Interviewer: The target is a carboxypeptidase regulatory-like domain-containing protein from Bremerella.

Target sequence: MNLTRNQWRQILPLLSILALTVGCGQTTYDGVGAVEGTITLDGHAYPNAMITFSPINGGRPSNGLTDEQGHYELVYIRTQKGAEVGQHSVKILTMPEKHNGPGMPSTAMPKEVLPIRYNRRSELKATVEEKANTIDFALESK

Starting nanobody: QVQLQESGGGLVQPGGSLRLSCAASGTFSNLFFSGWYRQAPGKERELVASIYAFDITIYAESVEGRFTISRDNVKNTLYLQMNSLKPEDTAMYYCRDYLDGSWGQGTQVTVSS

Folding the sequences together gives this model.
């Protein structure tokens, strides 16, 4: 029983500090987990894509945008990162090419590059846990 | 599925202004990725403006500087402010939800002296 007293030094401070002192209540949302990940298409990083996580239960969606490395991070509300904990339907869309030339082509109205199973009729799902989540999407063009 | 209803079209003189509205109903998160399109008689439907998450906006060159797209998350409504209207802006204007591909029924804008 001599070693049990040496365990007291690590138990208390970490939980109390994180839970109480950070809690001015401004930046923390209960039931939200941080989400980041990478999107690839046919094994290649897929930049300039919008990704939306929509809670199955009809709660608030979260959105991200992939960078040049195909990496995204979800934003929930204002600057709060993450998504609601639980199951989500996921939609991935390609942003239209920037319009720097002649007027937007009407006959070449931008086709979504990604298959419909990743967006309008998405089959993608994800589960968000109340922790940091890394959720990757390996998409196929076919 | 999202249901979209445009309003605010009408007859206006050149140089005038109109504000189009698109009210979305149905499931939440509609209009997060959305835009305005227009179609003149005998022409194909063309993009006018888009708004994406993080307030990223894209405009057709022909309307840049004259038109402003915006969104009200509380009212779940997409707007198009059209200033300095020209006869070539005459068209049926449609809003679109990019997430499910829904279109509204359109609102007519006519610019003539």
């Amino acid at each position: 029983m001599n070693l049990t007293r040496n365990q007291w030094r690590q138990i208390l401070p970490l939980l109390s500090i994180l839970a109480l002192t950070v809690g001015c209540g401004q930046t923390t949302y209960d039931g939200v987990g941080a989400v980041e990940g990478t999107i690839t298409l046919d094994g290649h990083a897929y930049p300039n894509a919008m990704i939306t996580f929509s809670p199955i239960n009809g709660g608030r969606p979260s959105n991200g945008l992939t960078d040049e490395q195909g990496h995204y991070e979800l934003v929930y509300i204002r600057t709060q990162k993450g998504a609601e904990v639980g199951q989500h339907s996921v939609k991935i869309l390609t942003m239209p090419e920037k319009h720097n030339g002649p007027g937007m082509p009407s006959t070449a109205m931008p086709k979504e590059v990604l298959p419909i199973r990743y967006n309008r009729r998405s089959e993608l799902k994800a589960t968000v846990e109340e922790k940091a989540n890394t959720i990757d999407f390996a998409l196929e063009s076919k | 599925q999202v249901q979209l209803q445009e309003s605010g079209g009408g007859l206006v003189q050149p140089g005038g202004s109109l504000r189009l509205s698109c009210a979305a109903s149905g499931t939440f998160s509609n209009l997060f990725f959305s835009g305005w399109y227009r179609q003149a008689p005998g022409k194909e439907r063309e993009l006018v403006a888009s708004i994406y998450a993080f307030d990223i906006t894209i405009y057709a060159e022909s309307v840049e500087g004259r038109f402003t797209i915006s969104r009200d998350n509380v009212k779940n409504t997409l707007y198009l402010q059209m200033n300095s209207l020209k006869p070539e802006d005459t068209a049926m204007y449609y809003c679109r939800d990019y997430l499910d591909g829904s279109w509204g029924q359109g609102t007519q804008v006519t610019v003539s002296s």

Designer: All structures and effects described here come from computational prediction, and real binding may differ.

Interviewer: Numbering the nanobody sequentially, take p.Ile56Val in CDR2. The isoleucine only grazes the target's Leu65 and Met95. What happens?

Designer: It is predicted to diminish binding, so the starting design remains the incumbent, our best so far. The variant has no reliable docked position, and such faint original contacts hardly explain why losing a methyl group matters.

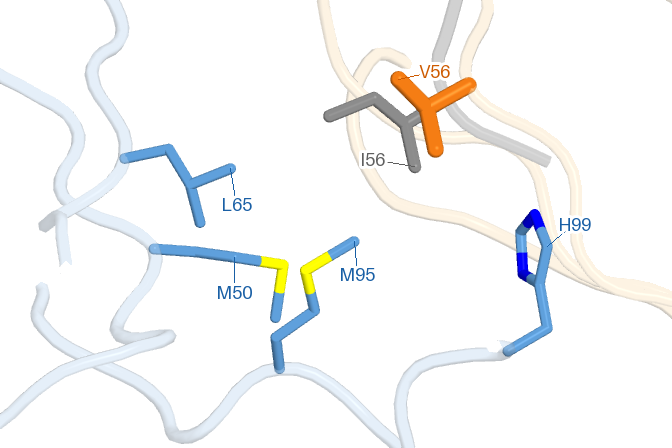
The p.Ile56Val site near target Met50, Leu65 and Met95, with the old side chain gray, the new one orange and target residues blue. Here and below, any dashes link polar atoms that lie close in one sampled model; some don't hold up in repeat predictions, and the text doesn't count them.

Interviewer: What about p.Leu99Ser in CDR3? The leucine rests against the target's Lys91 and hydrogen-bonds to it through the backbone.

Designer: Predicted binding diminishes, and the mutation is dropped. No convincing complex emerges. Serine keeps the backbone groups, so the likelier loss is leucine's nonpolar bulk against the lysine's hydrocarbon stem.

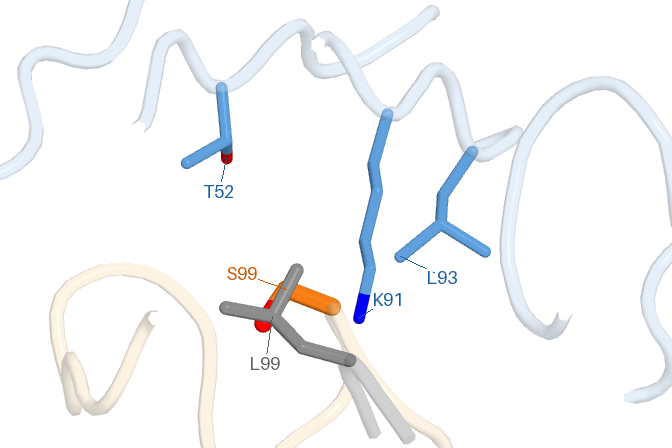
Mutation p.Leu99Ser beside target Thr52, Lys91 and Leu93.

Interviewer: Suppose we combine p.Ile56Phe, p.Tyr59Ser and p.Asp100Tyr. Ile56 brushes the target's Leu65 and Met95, Tyr59 has no consistent partner, and Asp100 skims its Lys91 and Arg120.

Designer: Together they are predicted to diminish binding, and none is kept. The placement becomes uncertain. Removing an acid near basic target residues might hurt, but no single mutation can be blamed.

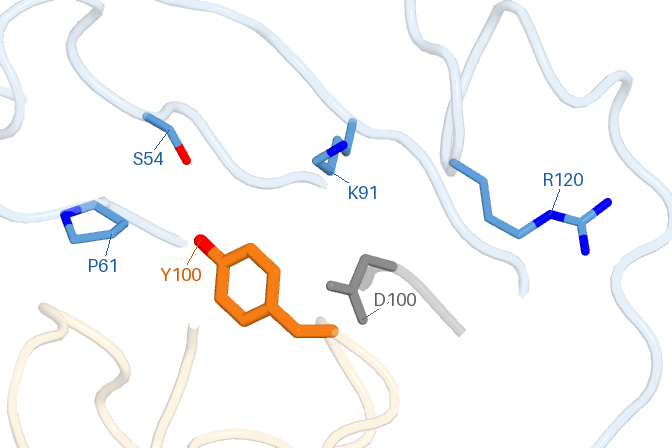
Mutation p.Asp100Tyr with target Ser54, Pro61, Lys91 and Arg120.

Interviewer: In CDR1, Phe32 lies against the target's Pro61. How does p.Val32's shorter side chain, from p.Phe32Val, fare?

Designer: This is predicted to boost binding, and the variant becomes the incumbent. Valine gives up the proline and only brushes the target's Asn63. The contacts don't explain the gain, though a smaller side chain may let the loop settle more easily.

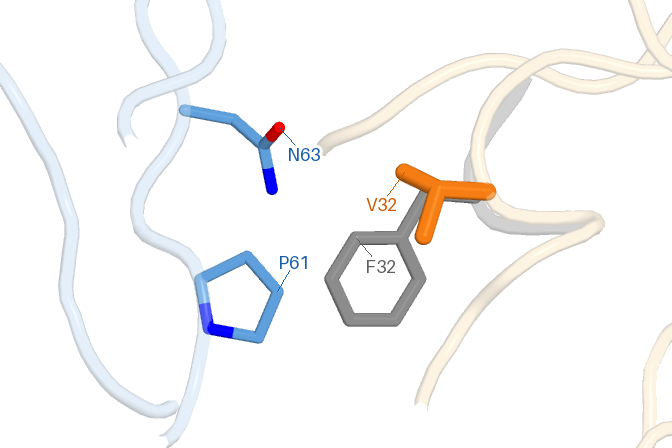
Mutation p.Phe32Val near target Pro61 and Asn63.

Interviewer: And p.Ala53Arg? That CDR2 alanine sits against the target's Met50 and Asn63.

Designer: The prediction is sharply diminished binding, so alanine stays. The nanobody finds no dependable position. A long, charged side chain probably fits poorly on this uncharged patch, where it would have to shed water without compensation.

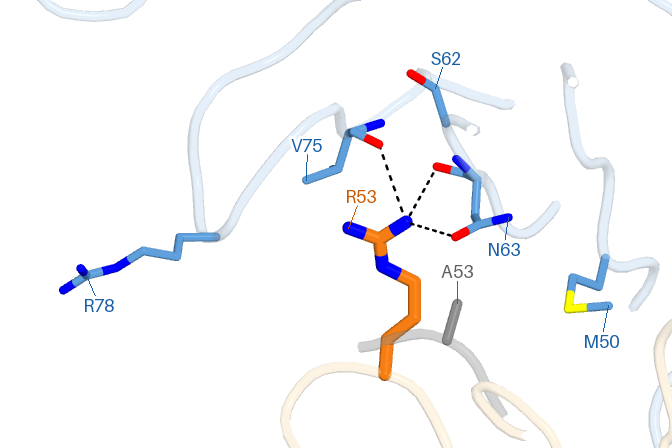
Mutation p.Ala53Arg among target Met50, Ser62, Asn63, Val75 and Arg78.

Interviewer: What does p.Ala53Ile do at that same spot by the target's Met50 and Asn63?

Designer: It is predicted to boost binding greatly, and joins Val32 in the incumbent. Isoleucine lies along the target's Asn63, Gly64 and Leu65, suggesting that branched, nonpolar bulk fills space alanine left empty.

The nanobody also shifts. Its Val32 settles against the target's Asn63, while its Leu47 touches the target's Glu97 and its Ser50 hydrogen-bonds to that glutamate. In exchange, its Phe33 leaves the target's Leu93, and its Phe54 leaves Asn63 and Gly64.

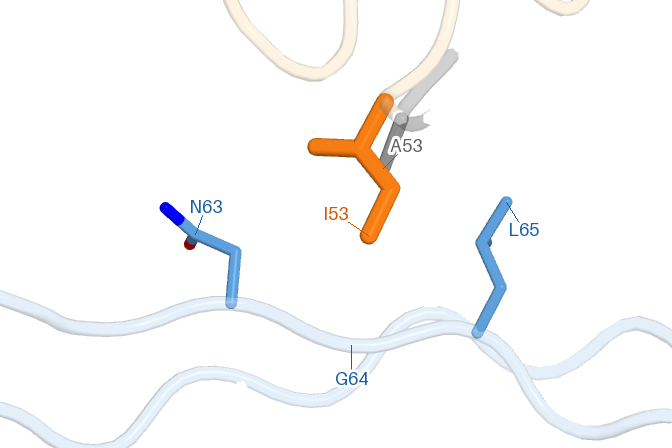
Mutation p.Ala53Ile by target Asn63, Gly64 and Leu65, with the old binder laid onto the new pose.

Interviewer: Asn30 in CDR1 makes only glancing contact with the target's Asn63. What comes of p.Asn30Tyr?

Designer: Binding is predicted to diminish greatly, leaving the incumbent unchanged. The tyrosine reaches the target's Pro61, but the pose moves. The nanobody's Phe28 loses the target's Arg60 and Pro61, its Leu47 loses Glu97, and its Arg96 approaches the similarly charged target Arg120. In this setting, the new ring seems to displace more than it adds.

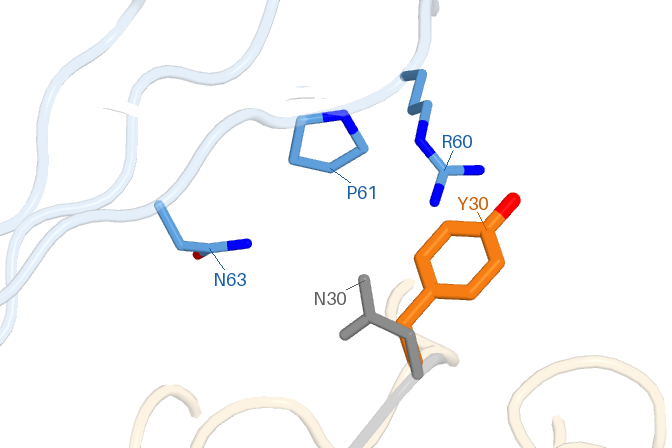
Mutation p.Asn30Tyr alongside target Arg60, Pro61 and Asn63.

Interviewer: Consider p.Tyr52Lys in CDR2. The tyrosine nestles among the target's Met50, Leu65, Met95, Pro96 and Glu97, and hydrogen-bonds to Glu97.

Designer: That is predicted to diminish binding severely, and is discarded. The nanobody docks differently, with lysine touching the target's His99 and hydrogen-bonding to the backbone of Lys98 and Gly101. It doesn't pair with Glu97, and a thin, charged chain probably cannot replace a broad ring on this greasy surface.

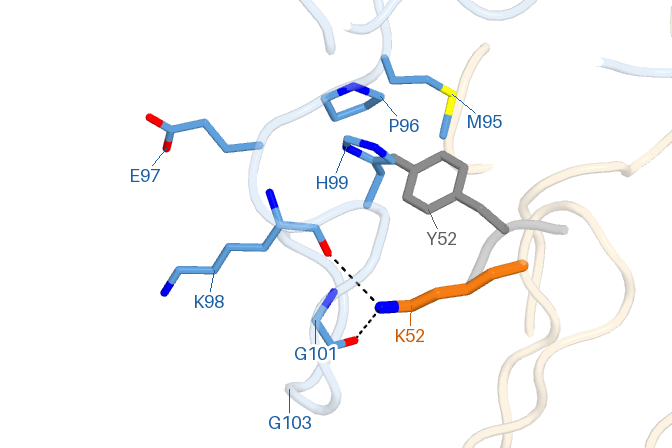
Mutation p.Tyr52Lys with the target stretch from Met95 to His99, plus Gly101 and Gly103.

Interviewer: How about p.Asn30Tyr, p.Phe33Asn and p.Ile56Val together? Asn30 grazes the target's Asn63, Phe33 covers its Met50, Asn63 and Leu65, and Ile56 just reaches its Leu65.

Designer: The set is predicted to diminish binding, so the incumbent holds. Tyr30 meets the target's Pro61, Asn33 retains only Met50, and Val56 meets Met95. As the pose shifts, the nanobody's Ile58 gains the target's Pro96, and its Leu99 backbone bonds to Lys91. But its Leu47 contact and its Ser50 and Tyr52 hydrogen bonds with the target's Glu97 disappear, which may outweigh those gains.

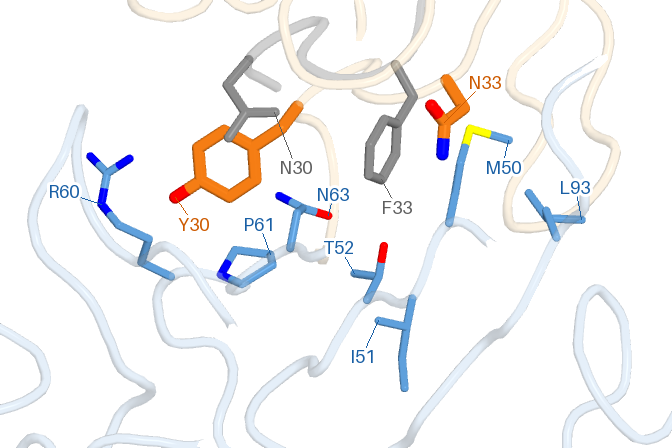
Mutations p.Phe33Asn and p.Asn30Tyr near target Met50, Pro61, Asn63 and Leu93.

Interviewer: Take p.Phe28Tyr, p.Tyr52Phe and p.Phe54Gln. Phe28 lies along the target's Gly59, Arg60 and Pro61, Tyr52 fills the patch around its Met50 and Met95 while bonding to Glu97, and Phe54 leans on its Val75.

Designer: Predicted binding diminishes markedly, and all are left behind. Tyr28 scarcely reaches the target's Pro61, and Gln54 scarcely reaches Val75. Phe52 keeps only Met50 and Met95, having no hydroxyl for Glu97. The nanobody's Leu99 also loses the target's Thr52. Contact thins at every mutated site, so the cost cannot be assigned to one.

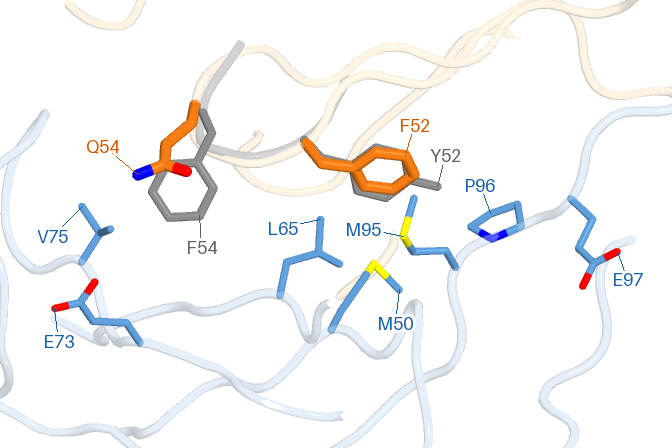
Mutations p.Tyr52Phe and p.Phe54Gln with target Met50, Val75, Met95 and Glu97.

Interviewer: In CDR3, Tyr98 presses against the target's Met50 and Pro96. What follows from p.Tyr98Thr?

Designer: It is predicted to diminish binding substantially, so tyrosine stays. Threonine makes no lasting contact, presumably being too short to span that nonpolar surface. The nanobody slides, bringing its Phe33 and Leu99 onto the target's Leu93, but its Phe33, Arg45 and Leu47 lose the target's Asn63, Met109 and Glu97, respectively.

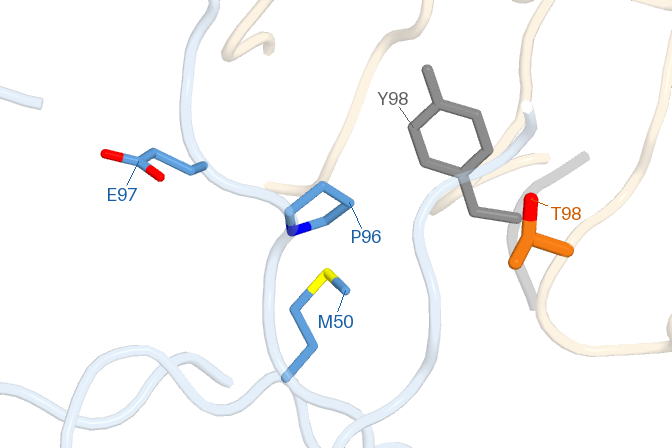
Mutation p.Tyr98Thr beside target Met50, Pro96 and Glu97.

Interviewer: And p.Tyr52Arg, replacing the ring that contacts the target's Met50, Leu65 and Met95 through Glu97?

Designer: Greatly diminished binding is predicted, and the incumbent stands. In a different docking arrangement, arginine hydrogen-bonds to the backbone of the target's His99, Gly101 and Gly103. Like lysine, it abandons the methionine patch, suggesting that backbone bonds along this glycine-rich loop are a poor substitute for aromatic packing.

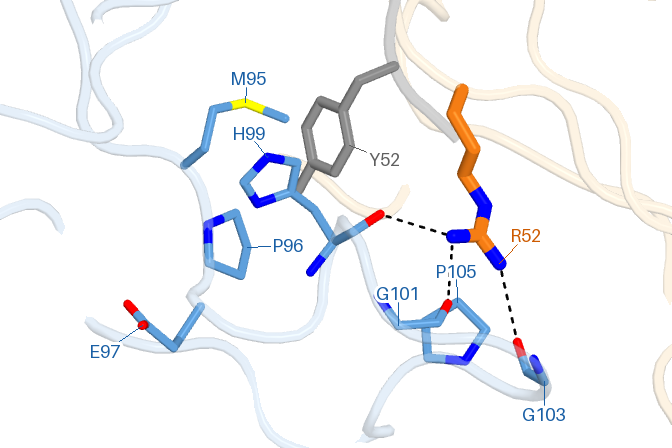
Mutation p.Tyr52Arg with target Met95, Pro96, Glu97, His99, Gly101 and Gly103.

Interviewer: What about p.Asn30Tyr and p.Phe33Asn with p.Leu99Met? Asn30 skims the target's Asn63, Phe33 covers its Met50, Asn63 and Leu65, and Leu99 touches its Thr52.

Designer: This combination is predicted to boost binding, and all three enter the incumbent. The nanobody adopts a different pose. Tyr30 rests on the target's Pro61 and hydrogen-bonds to the Gly59 backbone, while Asn33 contacts Met50 and Leu93. Met99 spans the target's Thr52 and Lys91, bonding to the lysine through its own backbone.

Flexible methionine may permit an arrangement that suits Tyr30. It isn't isolated, though, since the earlier variant with the same CDR1 pair also carried p.Ile56Val.

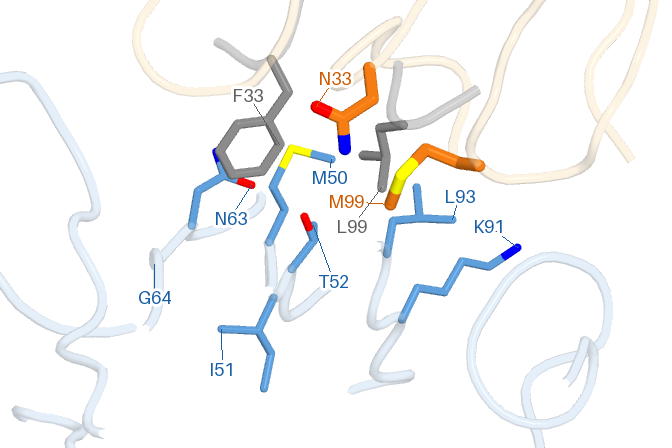
Mutations p.Leu99Met and p.Phe33Asn near target Met50, Thr52, Asn63, Lys91 and Leu93.

Interviewer: With Met99 against the target's Thr52 and Lys91, and backbone-bonded to the latter, what does p.Met99Glu do?

Designer: It is predicted to diminish binding steeply, so methionine remains. No trustworthy complex forms, despite the apparent chance of a salt bridge. As with serine, the likely lesson is that this site needs nonpolar bulk along the lysine's stem.

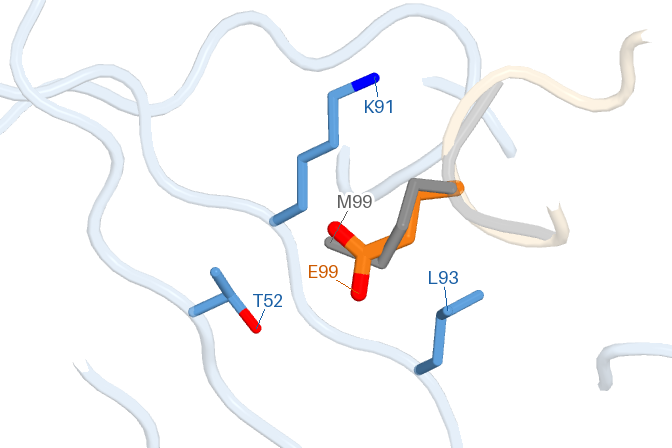
Mutation p.Met99Glu by target Thr52, Lys91 and Leu93, with the variant laid onto the earlier design's pose.

Interviewer: Ile58 in CDR2 now leans on the target's Lys98. How does p.Ile58Leu compare?

Designer: Predicted binding is essentially unchanged, and the incumbent keeps isoleucine. Leucine has no steady partner, while the nanobody's Tyr30 gains packing with the target's Gly59, and its Val32 with Pro61. Either the Lys98 contact matters little or those gains offset it.

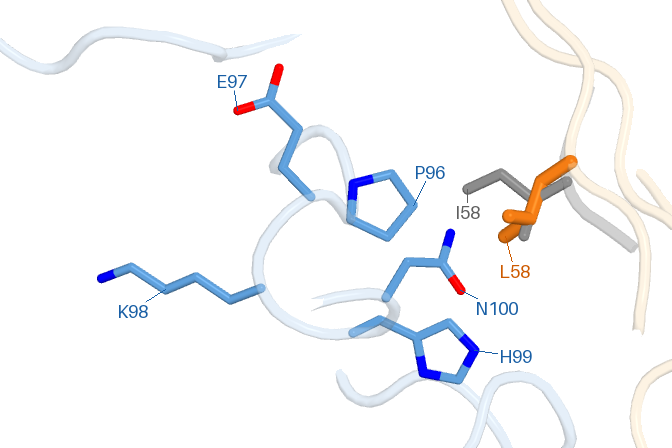
Mutation p.Ile58Leu beside target Pro96, Glu97, Lys98, His99 and Asn100.

Interviewer: Consider p.Ile53Val, p.Ile58Pro and p.Tyr98Ser. Ile53 contacts the target's Met50, Asn63 and Leu65, Ile58 touches its Lys98, and Tyr98 now only brushes its Leu93 and Arg120.

Designer: A large drop is expected: together they diminish predicted binding, and none is retained. The docking becomes unreliable. Valine trims packing, proline may distort the backbone and serine removes a ring, but their effects cannot be separated.

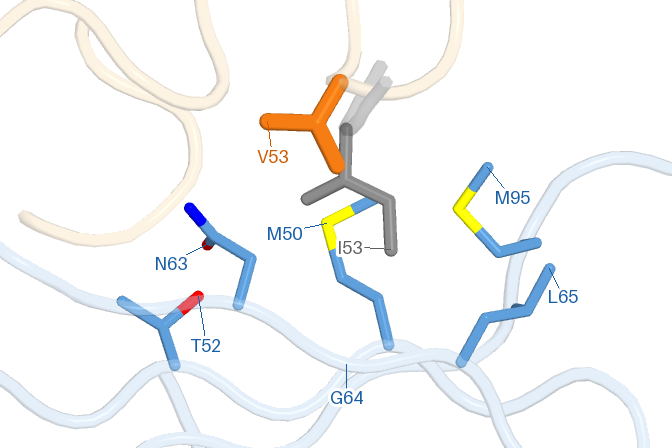
Mutation p.Ile53Val among target Met50, Asn63, Gly64 and Leu65.

Interviewer: Which design comes out best overall?

Designer: The one carrying p.Asn30Tyr, p.Phe32Val, p.Phe33Asn, p.Ala53Ile and p.Leu99Met. Together they are predicted to boost binding greatly over the start, with a confidently modelled interface.

Final nanobody: QVQLQESGGGLVQPGGSLRLSCAASGTFSYLVNSGWYRQAPGKERELVASIYIFDITIYAESVEGRFTISRDNVKNTLYLQMNSLKPEDTAMYYCRDYMDGSWGQGTQVTVSS

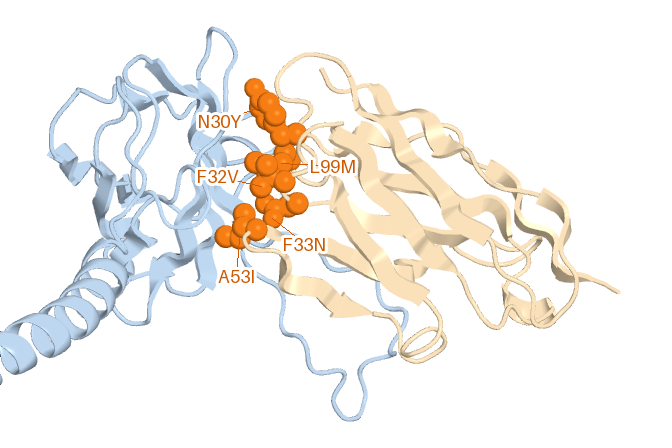
The final complex, with the target pale blue, the binder pale orange and side chains that differ from the start as orange spheres.

Interviewer: So what does this target want from a binder?

Designer: The predictions favor mostly nonpolar coverage around its Met50. In the nanobody, that means tyrosine at 52 against the target's Met50, Met95 and Pro96, isoleucine at 53 against Met50, Asn63 and Leu65, and a sizeable nonpolar residue at 99 against Thr52 and Lys91. They also favor keeping the nanobody's Ile56 and Tyr98, and choosing valine over phenylalanine at 32.

The nanobody's Phe28 and Phe54 add aromatic contact, and its framework Tyr37 and Arg45 meet the target's Met109, though none is tested alone. Its Tyr30 and Asn33 are favored only in combination with Met99, while position 58 accepts leucine or isoleucine.

The predictions argue against positive charge at nanobody positions 52 and 53, serine or glutamate at 99, and shrinking the ring at 98. A charged target residue nearby is not reason enough to trade packing for an opposite charge.